Design review: a helical minibinder against an imelysin-like domain

The target is an imelysin-like domain-containing protein from a Cyclobacteriaceae bacterium, and the sequence below may be only one domain of it. The site considered here lies on its helices. Aspartates and glutamates are plentiful there, mixed with serines, glutamines and a lysine, while the greasy surface is limited to scattered alanine, leucine and valine side chains. A binder therefore has to answer a good deal of charge and polarity and still find enough nonpolar surface to bury. Structures and verdicts alike are computed: each statement about binding rests on how good the modelled interface is predicted to be, not on an experiment.

Target sequence: MGKRNFFTAMAIVFIAFWSCSTKPAPPTGQDGEGAMEAWKGLDDFHQLMATSFHPYHDSANVAPAKKLAGEMAVSASRWAQEKLPSRVDNDKVRQLLKDLESKAQALGDLVEVGDDPAIGESLTSLHDTFHLLQEAWKGDRE

Starting binder, 70 residues: SSKEELEKFVREIEELGEEYLAGKIKYDKYIEELQKRKAEFEKKFPPGSEEVKFMKREVKRVLREVYQNR

A model of the two together, with the target as the first chain:
């Protein structure tokens, strides 16, 4: 293809968060004291990760990942900047969050070039890093 | 200068892509290094500047080339 203009419109793709709501309902009437501690960044990213990954895993459909890549990068960046709950406040978790943010940004870059195998590979790598964060939240295995 | 920073950035990400294609670094390392260089570049120029827009376009170009040749 020929050279594109130097001042091409920015390729920021925010997948819309419209009123088409597939979000789970928030818990009602509970507080997050001690044993009920929640990790908001994990919960927020989990919704995006599941919505993007399952169609790919189940039927090789990367369309949801393309729609959500921008939002996942924003969510990962915000999560990486949150104050960590005490049980995951360690250098390993901080590194995993940096890795997650990096991989989410990489996915955002790849969806704009349109290669489905690359998107699938990137999405899988992102999913694997997210899984490690879920495991860290569970603590050591009992 | 701006021009020197842009040329250096482009050379570095092209070399990084070549290292990946040659098998000298693995995929996760390639992506980590690429995103680190993007972040460092973004610190040097205002958000939304023409330099940042050009950087983002070159990253997409190099990624496309890397993917087509792996």

The starting binder had no pose that could be trusted, so the contacts its residues made cannot be stated. Each step below made one edit to the best design so far.

Step 1 was R64K, on helix 3 of the binder. It exchanged one long, positively charged side chain for another, and what R64 had touched was unknown. Predicted affinity was essentially unchanged, and the edit was not kept. In the new model, the binder's K64 lay against the target's V113. The likely reason for so small an effect is that the positive charge was preserved.

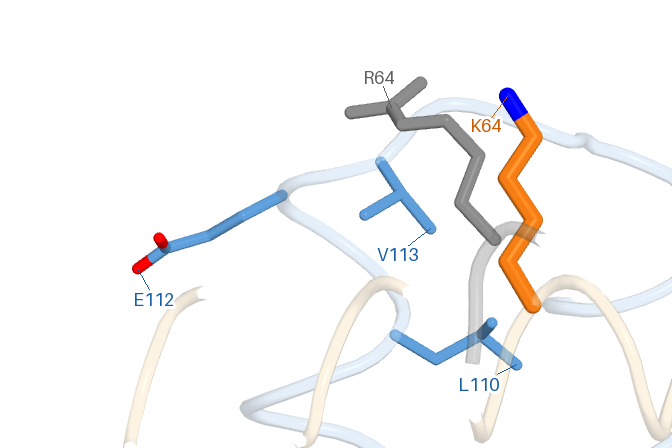
Close-up of R64K, with the old side chain gray, the new one orange and target residues L110, E112 and V113 blue. Dashes in these pictures mark polar contacts in a single prediction; some don't hold up in repeat predictions, and the text doesn't count them.

Step 2 was R70Y, in the loop at the binder's C-terminal end. A flexible cation gave way to an aromatic ring with a hydroxyl; the contacts of R70 could not be read. The edit was predicted to bind worse, so R70 stayed. The new pose was not reliable either, but the loss of positive charge near an acidic surface is a plausible cause.

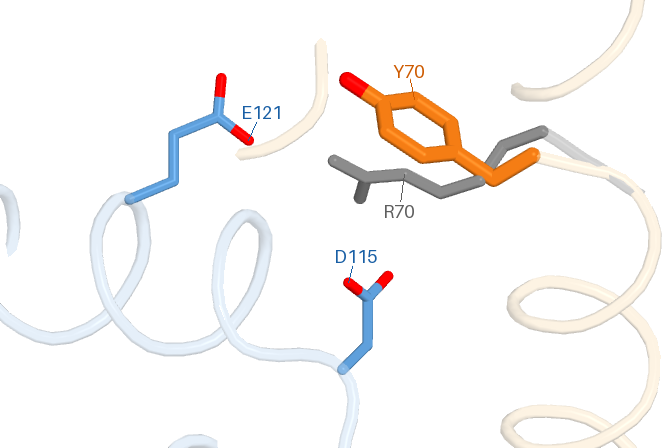
Close-up of R70Y, the old binder laid onto the new pose, with target residues D115 and E121 drawn.

Step 3 was D28F, on helix 2, replacing a small acid with a large, nonpolar ring. No dependable contact could be assigned to D28 beforehand. The modelled interface deteriorated, and the edit was dropped. F28 had no trustworthy placement, so the contacts do not explain the result; the lost negative charge may have mattered.

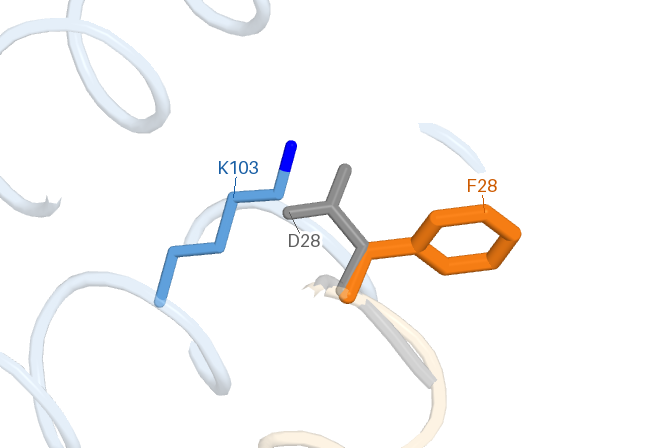
Close-up of D28F, the old binder laid onto the new pose, with target residue K103 drawn.

Step 4 was E50K, at the start of helix 3, a full reversal of charge. Whether E50 had met the target at all was unclear. Predicted binding came out level with the best design so far, which was left as it was. K50 had no lasting contact with the target, which suggests that this position lies outside the interface.

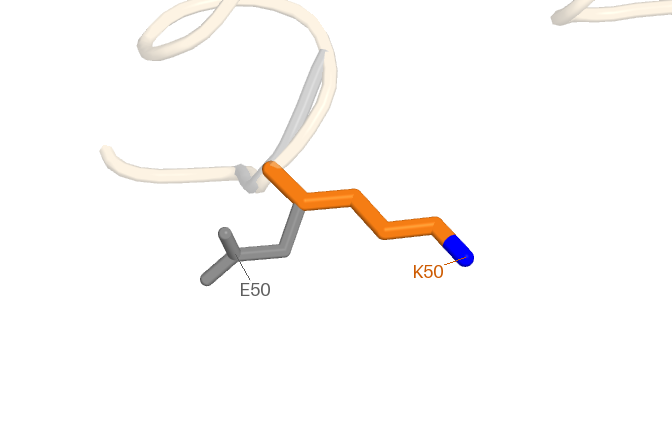
Close-up of E50K, the old binder laid onto the new pose, with no target residue close enough to be drawn.

Step 5 was R70G, back in the C-terminal loop, removing the whole side chain. The role of R70 was still unknown. A predicted loss followed, and R70 was retained. The model gave no firm contacts for G70, but glycine has neither charge nor reach, and that probably counted against it.

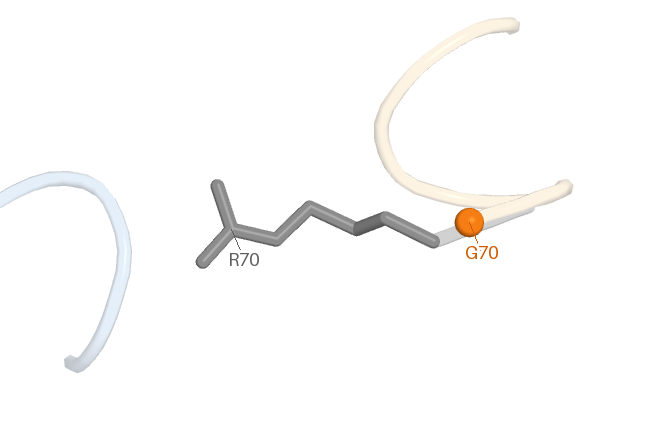
Close-up of R70G, the old binder laid onto the new pose, with no target residue close enough to be drawn.

Step 6 was L63K, on helix 3, putting a charged chain where a greasy one had been. The partners of L63 were not yet known. The edit was predicted to bind worse and was set aside. K63 could not be placed with confidence; one possible reading is that this position needs a nonpolar side chain.

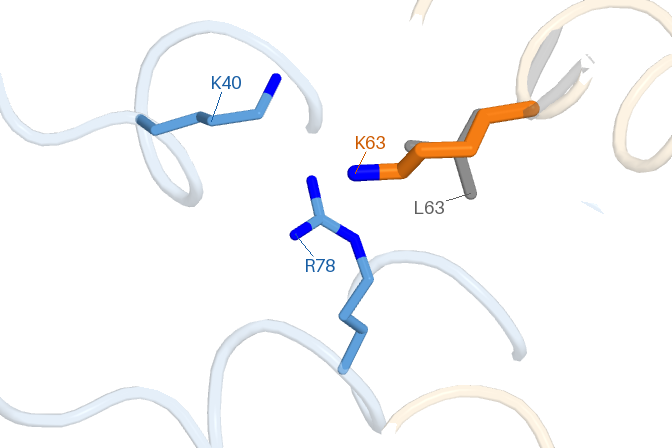
Close-up of L63K, the old binder laid onto the new pose, with target residues K40 and R78 drawn.

Step 7 was K38M, on helix 2. Methionine is similar in length to lysine but carries no charge, and K38 had no contacts that could be trusted. Predicted affinity decreased, so K38 remained. M38 was not reliably placed either. The missing positive charge is the simplest suspect on a target this acidic.

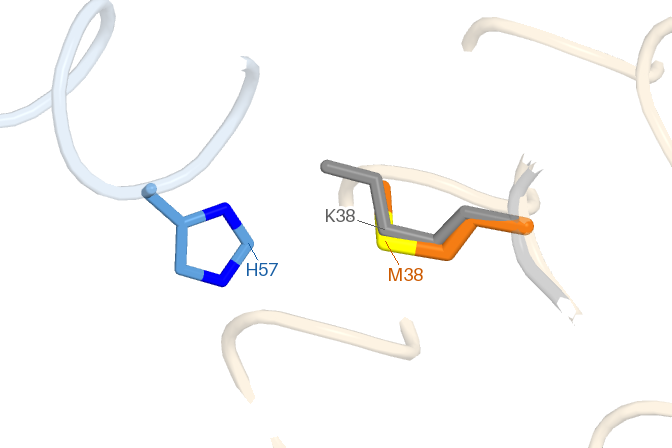
Close-up of K38M, the old binder laid onto the new pose, with target residue H57 drawn.

Step 8 was E32H, also on helix 2, exchanging an acid for a smaller-charged, aromatic imidazole. E32's surroundings were uncertain. The modelled interface improved, and E32H was carried forward as part of the best design so far. H32 made only slight contact with the target's Q95, D99 and S102. Taking a negative charge away from the neighborhood of D99 probably eased repulsion.

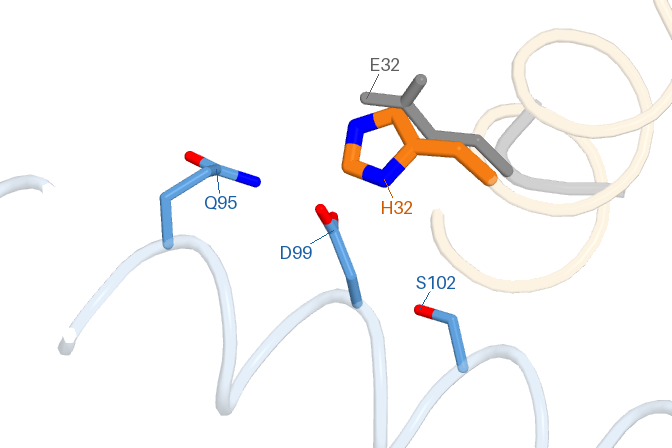
Close-up of E32H, with the old side chain gray, the new one orange and target residues Q95, D99 and S102 blue.

Step 9 was L63F, on helix 3. With H32 in place, L63 could be seen resting against the target's D109; the edit swapped it for a bulkier, aromatic side chain. Predicted binding was weaker, and L63 was kept. F63 had no dependable pose. Its extra size may have been hard to accommodate, since phenylalanine is also nonpolar.

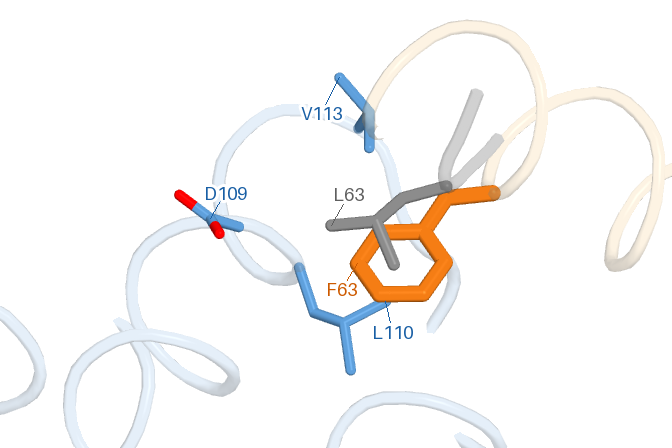
Close-up of L63F, with target residues D109, L110 and V113 drawn.

Step 10 was R70H. In the best design so far, R70 formed a salt bridge with the target's E121, and histidine is shorter and usually mostly neutral. The predicted loss was large, and the edit went no further. No contact of H70 could be relied on. A weakened charge pairing with E121 is the likely reason.

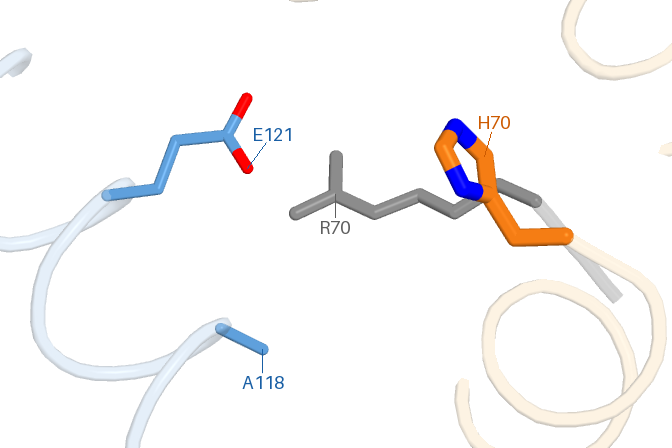
Close-up of R70H, the variant laid onto the earlier design's pose, with target residues A118 and E121 drawn.

Step 11 was Q35L, on helix 2. Q35 sat against S102, Q105 and A106 of the target and hydrogen-bonded to D109; leucine is of similar size but wholly nonpolar. The modelled interface deteriorated sharply, and Q35 was retained. L35 had no trustworthy pose, but it cannot make a side-chain hydrogen bond to D109, which probably hurt.

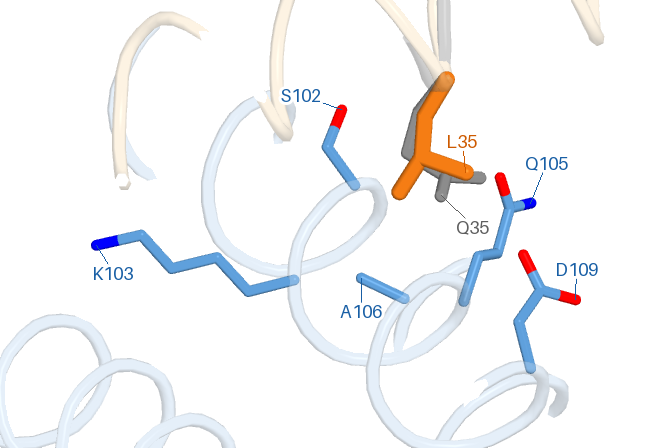
Close-up of Q35L, the variant laid onto the earlier design's pose, with target residues S102, K103, Q105, A106 and D109 drawn.

Step 12 was D28G. D28 on helix 2 made a salt bridge with the target's K103 and a hydrogen bond to S125, and glycine has no side chain with which to replace them. The edit was predicted to bind worse, and D28 stayed. G28 was not confidently placed; losing the acid that paired with K103 is a reasonable explanation.

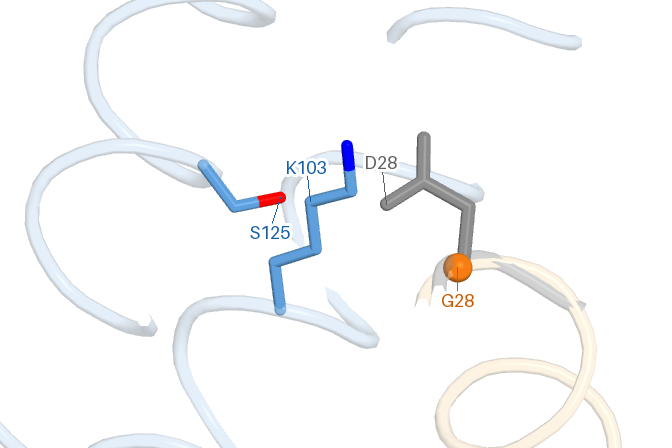
Close-up of D28G, the variant laid onto the earlier design's pose, with target residues K103 and S125 drawn.

Step 13 was I31L, a change of shape between two greasy side chains of equal size. On helix 2, I31 lay over the target's K103 and A106. Predicted affinity decreased, so the isoleucine was kept. L31 had no reliable contacts to compare. The branching of the side chain may matter here, though the model does not show how.

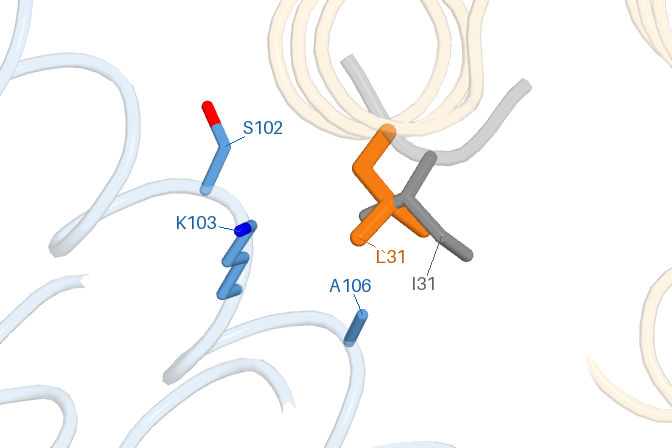
Close-up of I31L, with target residues S102, K103 and A106 drawn.

Step 14 was Q35Y, at the helix 2 position whose glutamine touched S102, Q105 and A106 and hydrogen-bonded to D109. Tyrosine brings a larger aromatic surface and keeps a polar group. A large predicted gain resulted, and Q35Y joined E32H in the best design so far. Y35 kept all the contacts of Q35. Elsewhere, the binder's K60 came to rest on D109, while K38 gave up a salt bridge with that same aspartate. The likely advantage is more buried surface without losing the hydrogen bond.

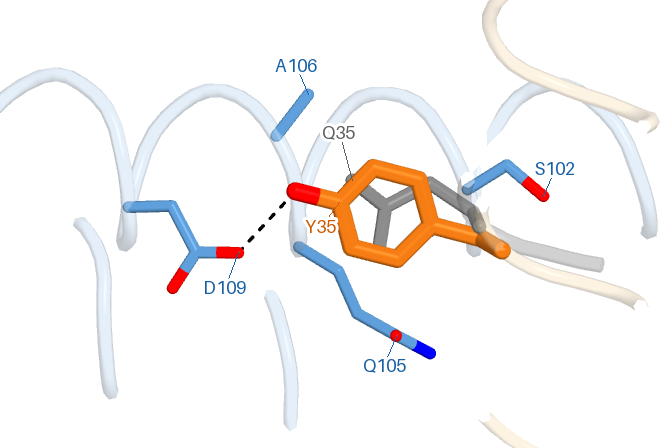
Close-up of Q35Y, with the old side chain gray, the new one orange and target residues S102, Q105, A106 and D109 blue.

Step 15 was D28W, trading the partner of the target's K103 for a large, neutral aromatic. Predicted binding was far weaker, and D28 was again retained. W28 made only glancing contact with S125, and the salt bridge was gone. As with glycine, the absence of a negative charge facing K103 probably explains much of the loss.

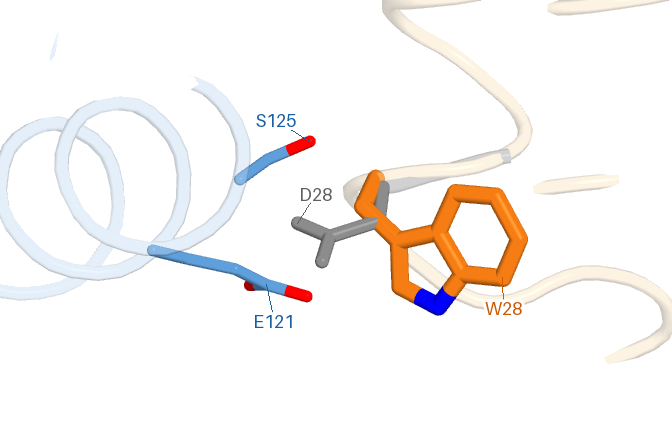
Close-up of D28W, the old binder laid onto the new pose, with target residues E121 and S125 drawn.

Step 16 was R70K, in the C-terminal loop, where R70 had been paired with the target's E121. Lysine keeps the positive charge on a slimmer end group. The modelled interface improved greatly, and R70K was carried forward with E32H and Q35Y. Yet K70 had only a light contact with E121, so its own contacts do not account for the gain. Elsewhere, the binder's Y27 gained a hydrogen bond to S122, which may have helped.

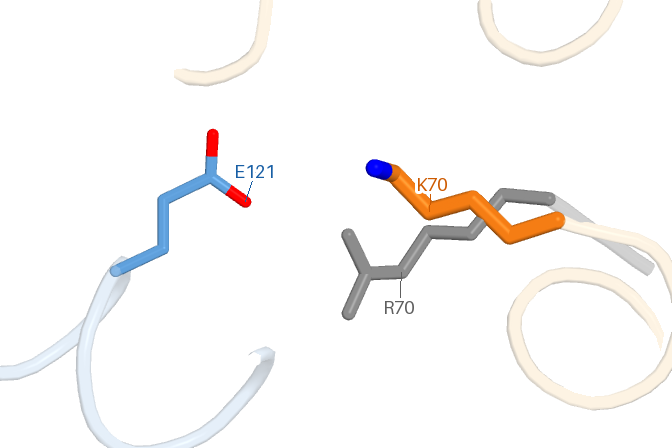
Close-up of R70K, the old binder laid onto the new pose, with target residue E121 drawn.

Step 17 was Y35Q, putting glutamine back on helix 2 in the presence of K70. Y35 was touching S102, Q105 and A106 and hydrogen-bonding to D109. Predicted affinity fell heavily, and Y35 was kept. Q35 made the same listed contacts, but the pose shifted: Y27 lost its packing on and hydrogen bond to S122, and K38 exchanged a hydrogen bond to Q105 for a salt bridge with D109. Tyrosine's larger surface probably held the better arrangement in place.

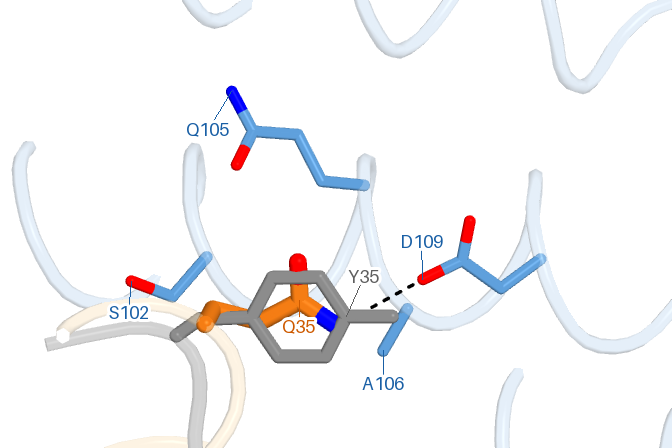
Close-up of Y35Q, with target residues S102, Q105, A106 and D109 drawn.

Step 18 was Y27H, on helix 2. Y27 lay against L110, E121, S122 and S125 of the target and hydrogen-bonded to S122; histidine is a smaller, more polar ring. The edit was predicted to bind far worse, and Y27 stayed. H27 packed on A118 and hydrogen-bonded to E121 instead, while D28 lost its hydrogen bond to S125. The smaller ring probably covered less of the site.

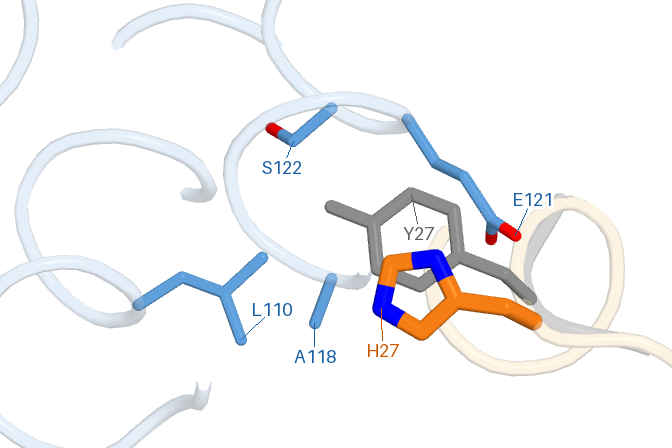
Close-up of Y27H, the old binder laid onto the new pose, with target residues L110, A118, E121 and S122 drawn.

The overall best was the design from step 16, which carries E32H, Q35Y and R70K. It was predicted to bind far better than the start, through an interface modelled with confidence.

Final binder: SSKEELEKFVREIEELGEEYLAGKIKYDKYIHELYKRKAEFEKKFPPGSEEVKFMKREVKRVLREVYQNK

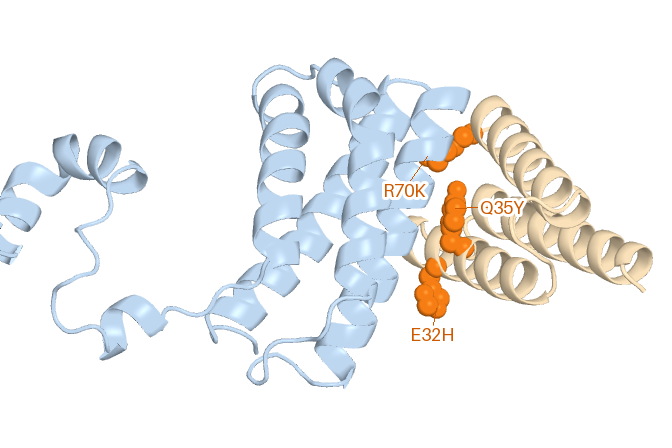
The whole final complex, with the target pale blue, the binder pale orange and the side chains that differ from the start shown as orange spheres.

For this target, the predictions favor a binder whose helix 2 carries most of the interface, with helix 3 beside it. Position 35 wants a side chain that is both broad and polar: tyrosine beat glutamine in two backgrounds, and leucine did badly. Position 27 favors tyrosine over histidine, covering L110 and the serines nearby. Position 28 should stay aspartate to face K103, since phenylalanine, glycine and tryptophan all lost. Position 31 favors isoleucine over leucine, for reasons that remain unclear.

On helix 3, L63 was preferred to both lysine and phenylalanine, which points to a nonpolar side chain of moderate size. K60 supports it by packing on D109 and E112 and pairing with E112, and Y67 covers L110 and A118, although neither was varied. R64 tolerated lysine. Position 70 favors a full positive charge, with lysine ahead of arginine and tyrosine, glycine and histidine all behind, though the margin between the two cations is not explained by their contacts. K38 is better left charged than made methionine, and histidine is preferred to glutamate at position 32. Above all, the predictions advise against removing binder cations near the target's acids, or the aspartate that answers its lysine, merely to add greasy bulk.